The target is a twin-arginine translocation signal domain-containing protein from Halobellus.

Target sequence: MSRNHTPTRSELTRRRLLGAAAAGVSVGVAGCGAALDDAETTATVELSGIPNGLQRYRCTLSQDGEEPITAVDPVLVDGNEFQVVNGGVDSASVVVRAADLSGSVGAAEEPQVVFTVTFGGAVAPADVDLSVGVADDDGGASIPRDRWSVDVSEG

Starting nanobody, numbered sequentially along the chain: QVQLVESGGRLVQTGGSLRLSCAASGDTSGINFMGWFRQAPGKEREFVAAIDLDYGWIYYADSVAGRFTISRDNAKNTVALQMNSLKPEDTAIYYCAALARTSEAGSEVYWGQGTQVTVSS

Predicted structure:
């Protein structure tokens, strides 16, 4: 039966919206336990499109303030093929890397949510920085930095 | 194009160790990752471990992190999986996989025939 019966338009967690790519700014699983605190801030890292797919990436997301990260969630690449390599939960920053090792990520012209980082309190958008170290498409070419963006919601 | 041959799967006891090997042959010039997936009866194939042949980055599924170690052998197109502290839930057919660059979007994945690992008691 349809799920729109359960108003799940918001802050949904990583897996409960398999179509999260289409709504690069939306949200959660089965609803229970997924409700956001008023103070939480989510940084959503997006690509404007992946016309030649995505093979791998390594990114640093950081924040100038004191609010600790409470979650780091892969979206585009399968969670088992995603790693936090430094920082993460309880830190103000995280270095992540991922590779589409199963070949499950294909070309897409619409915006794609790549991963999200949740902070336990209010974080101003101006305090969040994304550094993209590696970003290769399926042909091995570098994906331009200007395709990457961060949307920061609720602070 | 690319052929992958696994070896080393067998029956072992819980807590035991096992080493799998995979050799790639054929047109291997475009391969940039090699690794291992596994499939237990009635379950979907799941990622186990991989190594990025360009950057040397190593990936492990959470379920095996700290117990399994992937490495490249002396032969350049060979990877090995050292499996320690084996549990019954590690029972599966283990497949070697190689990921290749492609001019089309979507990665091309080559699969081996698989090698059975059975962890008893």

All structures and outcomes here are model predictions, untested by experiment.

Round 1. The binder's Asn32 (CDR1) hydrogen-bonds to target Gln55, and its Gly106 (CDR3) makes a backbone hydrogen bond to target Asp138. Which way does binding go with N32P+G106T?

Result: Predicted binding improves, and this variant becomes the template for later rounds. Pro32 rests against Gln55, while Thr106 only grazes the target. Both replacements may stiffen their loops, but neither can be credited alone.

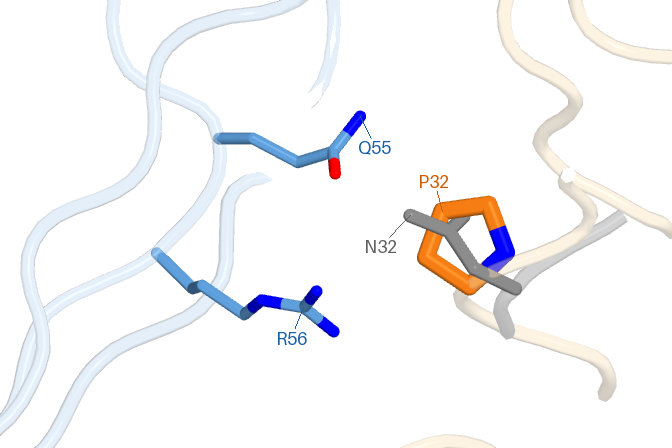
N32P beside target Gln55 and Arg56, with the old side chain gray, the new one orange and target residues blue. Each close-up shows one of several predicted models, with close polar atoms joined by dashes; the text follows the consensus of the predictions, so the two can differ.

Round 2. In CDR3, Leu99 brushes the target, while Arg101 hydrogen-bonds to target Gln55 and sits near the like-charged target Arg56. How would L99M+R101S change engagement?

Result: Modelled engagement is about unchanged, so the template stays. Met99 meets target Leu101, and Ser101 hydrogen-bonds to Gln55 and the backbone of target Asp138. Removing the like charge brings no evident benefit in this pairing.

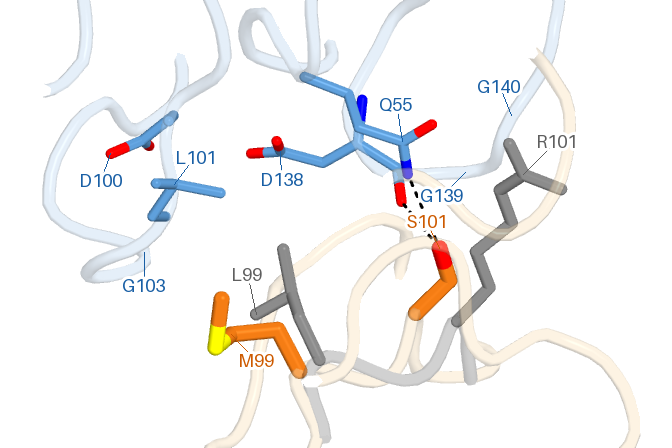
L99M+R101S near target Gln55, Leu101 and Asp138.

Round 3. Tyr59 (CDR2) lies against target Glu81, Gln83, Ala99 and Leu101. If the template acquires Y59R, where would binding move?

Result: Downward, by prediction, and the template is kept. Arg59 hydrogen-bonds to the backbone of target Asn80 and Phe82 but leaves Ala99 and Leu101. Those bonds probably cannot make up for the ring's nonpolar contact.

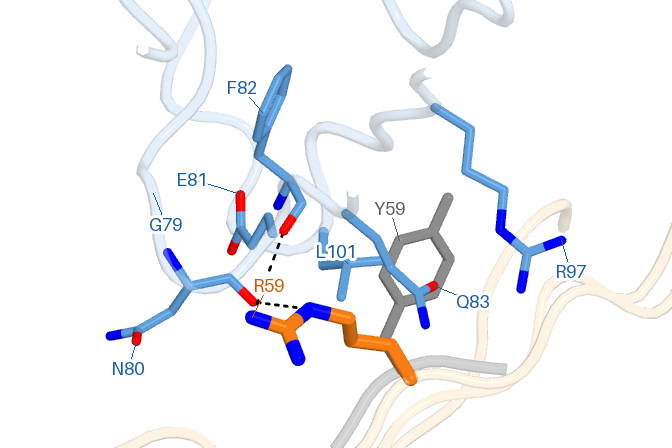
Y59R near target Asn80, Phe82, Gln83 and Leu101.

Round 4. In CDR2, Asp54 forms a salt bridge with target Arg56, and Tyr59 covers the patch just described. Is D54T+Y59E expected to bind worse?

Result: Yes, far worse in the model, and both replacements are dropped. Thr54 offers Arg56 only a hydrogen bond. Glu59 pairs with target Arg97 but gives up most of the tyrosine's contacts. Either loss, or both, could be responsible.

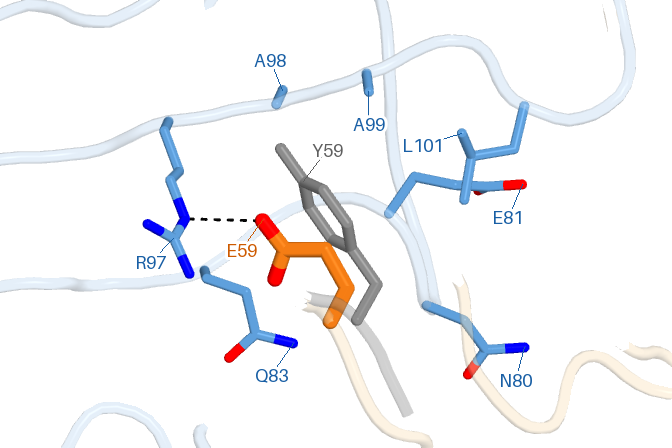
Y59E near target Gln83, Arg97, Ala99 and Leu101.

Round 5. Asp52 (CDR2) nestles against target Arg56 in another salt bridge. Does D52E make the binder stickier?

Result: No, it is predicted to be less sticky, and Asp52 stays. Glu52 keeps the salt bridge, but binder residues 52, 54 and 57 lose their close fit against Arg56. Length seems to matter here as well as charge.

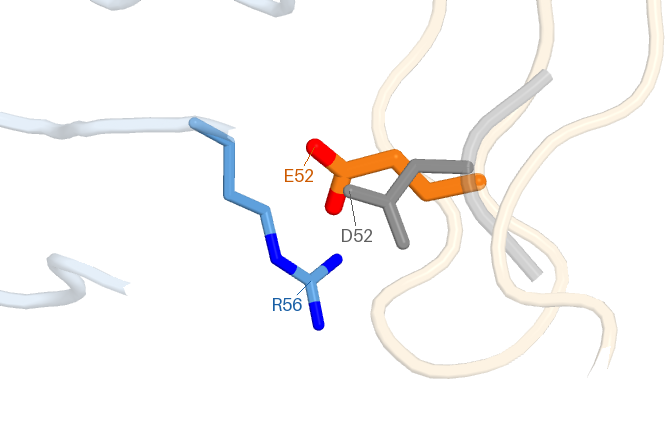
D52E beside target Arg56.

Round 6. Ile58 (CDR2) hydrogen-bonds through its backbone to target Gln83. In which direction does I58T shift binding?

Result: The prediction shows no real shift, so the template stands. Thr58 retains that bond and adds one to target Arg97. Because both use the binder's backbone, the side chain probably matters little.

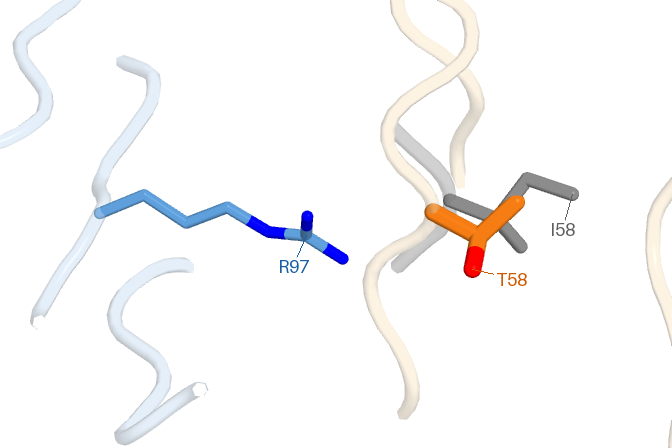
I58T beside target Arg97.

Round 7. Ala105 (CDR3) lightly touches target Asn52, Asp138 and Gly139. What would A105G do to engagement?

Result: Computed engagement stays level, and the replacement is not retained. Gly105 forms a backbone-to-backbone hydrogen bond with Gly139. The lost methyl group apparently contributed little.

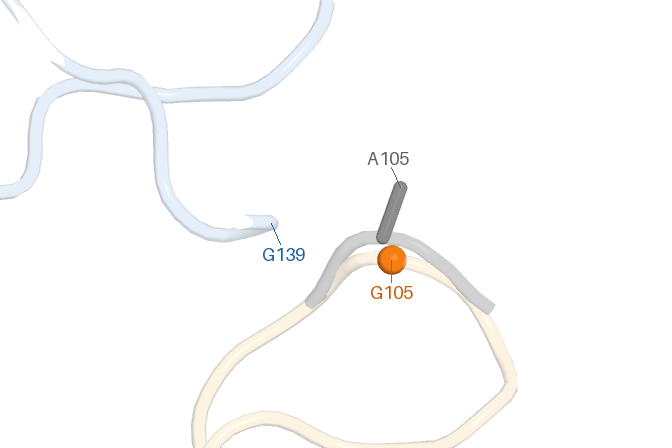
A105G beside target Gly139.

Round 8. Trp57 (CDR2) spans target Arg56, Arg58, Arg97 and Val134, while Thr106 skims target Asp138 and Gly139. Where would W57I+T106Q take binding?

Result: Downward, the model suggests, so the template holds. Ile57 reaches only Arg97, and Gln106 remains marginal. Losing the broad ring, which suits arginine's flat charged group, is the likelier cause, though this pair cannot prove it.

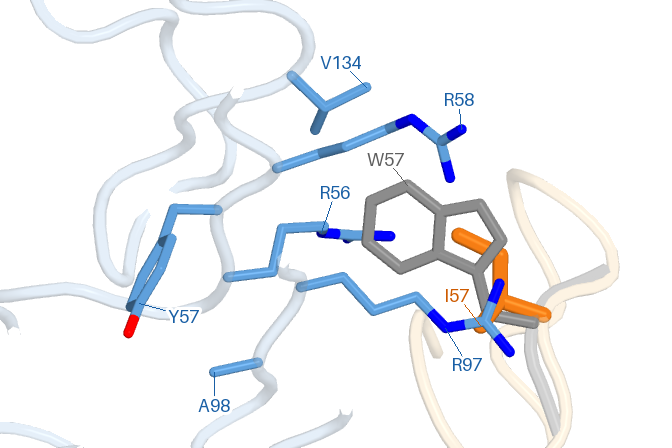
W57I near target Arg56, Arg58, Arg97 and Val134.

Round 9. The binder's Asp52 pairs with target Arg56, and its Thr106 sits at the rim by target Asp138. Is D52S+T106R expected to bind worse?

Result: Yes, predicted binding is worse, and neither is kept. Ser52 hardly reaches Arg56, and Arg106 forms no salt bridge with Asp138. The missing charge at 52 is a plausible cause, although the effects are not separated.

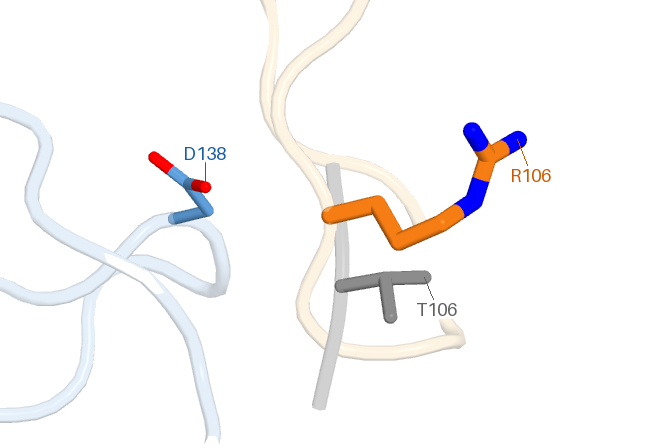
T106R beside target Asp138.

Round 10. Ser107 (CDR3) hydrogen-bonds to target Gln55 and the backbone of target Asp138. Would S107W make the binder stickier?

Result: No, it is modelled as about equally sticky, and Ser107 remains. Trp107 lies along the target loop from Asp100 to Gly103. The new surface contact may simply offset the lost hydrogen bonds.

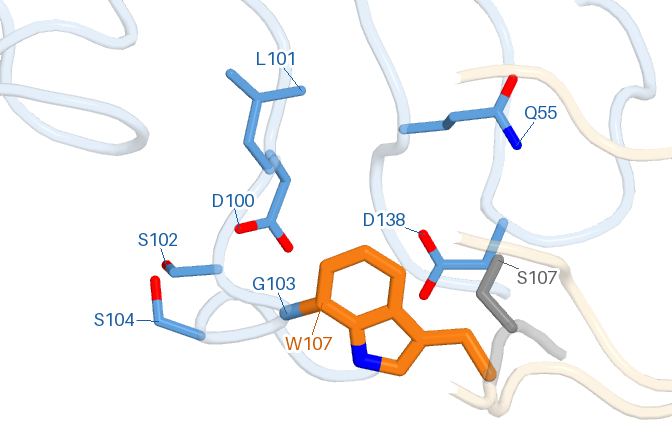
S107W near target Gln55, Asp100, Leu101 and Asp138.

Round 11. The binder's Trp57 covers three target arginines and target Val134. Which way does binding go with W57D?

Result: Predicted binding deteriorates, so tryptophan stays. Asp57 forms salt bridges with target Arg58 and Arg97 but loses Arg56 and Val134. Together with the isoleucine variant, this suggests that broad coverage is worth more here than complementary charge.

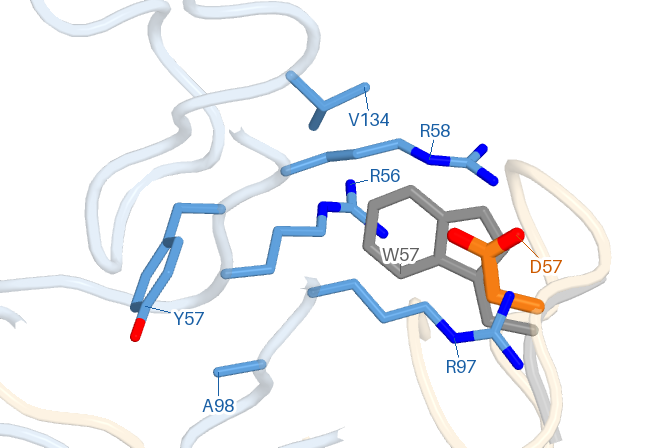
W57D near target Arg56, Arg58, Arg97 and Val134.

Round 12. The binder's Leu99 (CDR3) makes only glancing contact with target Gln55, Asp100 and Gly103. How would L99R change engagement?

Result: It strengthens predicted engagement, and this variant becomes the template. Arg99 forms salt bridges with target Asp100 and Asp138, hydrogen-bonds to the Asp100 backbone and leans on target Leu101 and Gly103. The methionine of round 2 also reached Leu101, so the charge pairing probably explains the gain.

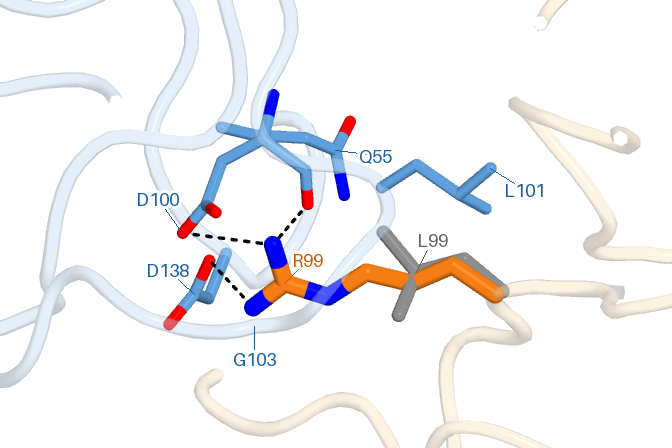
L99R near target Asp100, Leu101, Gly103 and Asp138.

Round 13. The binder's Ile58 bonds through its backbone to target Gln83, and its Ala105 now rests on target Asn52. If the template acquires I58L+A105G, where would binding move?

Result: The prediction stays about flat, and the template is unchanged. Leu58 loses the hydrogen bond, and both new residues only brush the target. Once again, these positions appear tolerant.

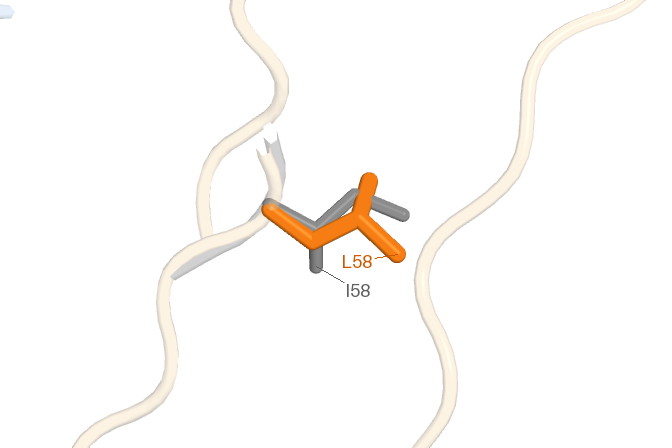
I58L, with no target residue close enough to be drawn.

Round 14. Tyr55 (CDR2) contacts target Arg56 and Val134, and Ala105 contacts target Asn52. Is Y55Q+A105Y expected to bind worse?

Result: No, about equally in the model, and the template stays. Gln55 and Tyr105 of the binder keep the same partners, suggesting that neither spot demands a particular side chain.

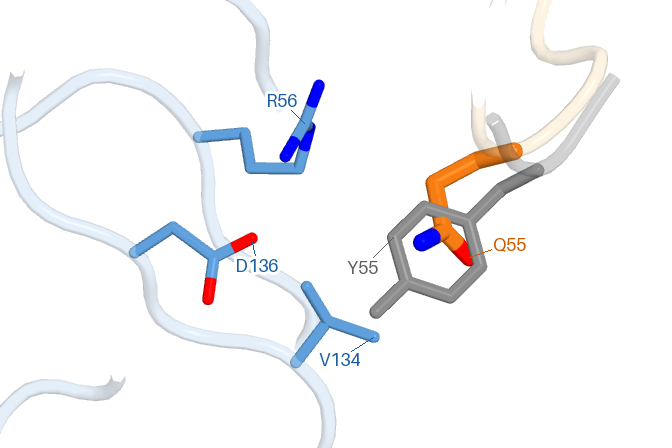
Y55Q near target Arg56, Val134 and Asp136.

Round 15. Phe33 (CDR1) lies against target Gln55, Arg56, Ala99, Asp100 and Leu101. Does F33E make the binder stickier?

Result: Yes, it is predicted to be stickier, and the replacement is kept. Glu33 still touches Leu101 and hydrogen-bonds to its backbone, while the binder's Trp57 gains contact with target Arg56 and Tyr57. These may help, but the contacts do not fully explain the gain, since Glu33 covers less of the target and approaches the like-charged target Glu81.

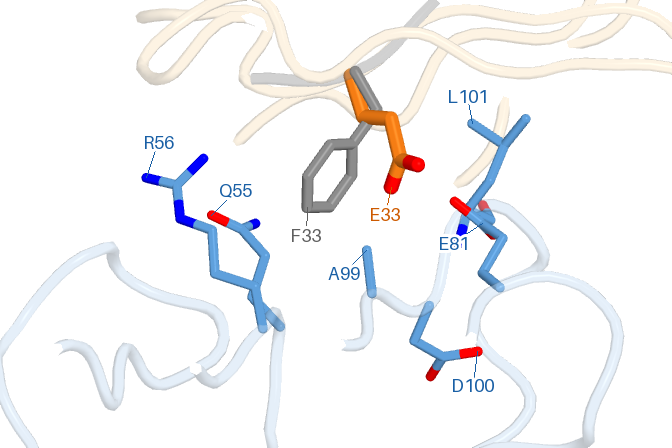
F33E near target Arg56, Glu81 and Leu101.

The best design carries N32P+F33E+L99R+G106T. It is predicted to bind far better than the starting nanobody, with a confidently modelled interface.

Final sequence: QVQLVESGGRLVQTGGSLRLSCAASGDTSGIPEMGWFRQAPGKEREFVAAIDLDYGWIYYADSVAGRFTISRDNAKNTVALQMNSLKPEDTAIYYCAARARTSEATSEVYWGQGTQVTVSS

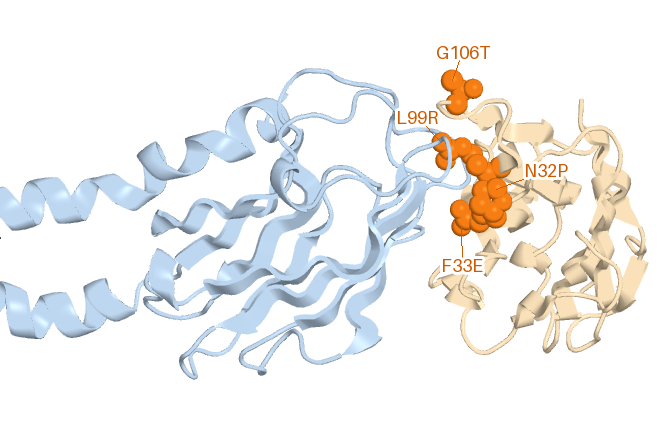
The final complex, with the target pale blue, the binder pale orange and side chains that differ from the start as orange spheres.

The predictions favor a binder whose CDR2 holds the target's arginine-rich strands. That means a short acid at 52, probably joined by Asp54, against target Arg56, a broad tryptophan at 57 across the arginines, and tyrosine at 59 by target Gln83 and Ala99. They also favor arginine at binder position 99, bridging target Asp100 and Asp138, and glutamate at 33, bonding to the backbone of target Leu101. Pro32 and Thr106 are supported only as a pair, while binder positions 55, 58, 105 and 107 tolerate the replacements tried.

In these models, the changes to avoid are lengthening or neutralizing Asp52 and trading the rings at 57 and 59 for charged side chains, even ones that form new salt bridges.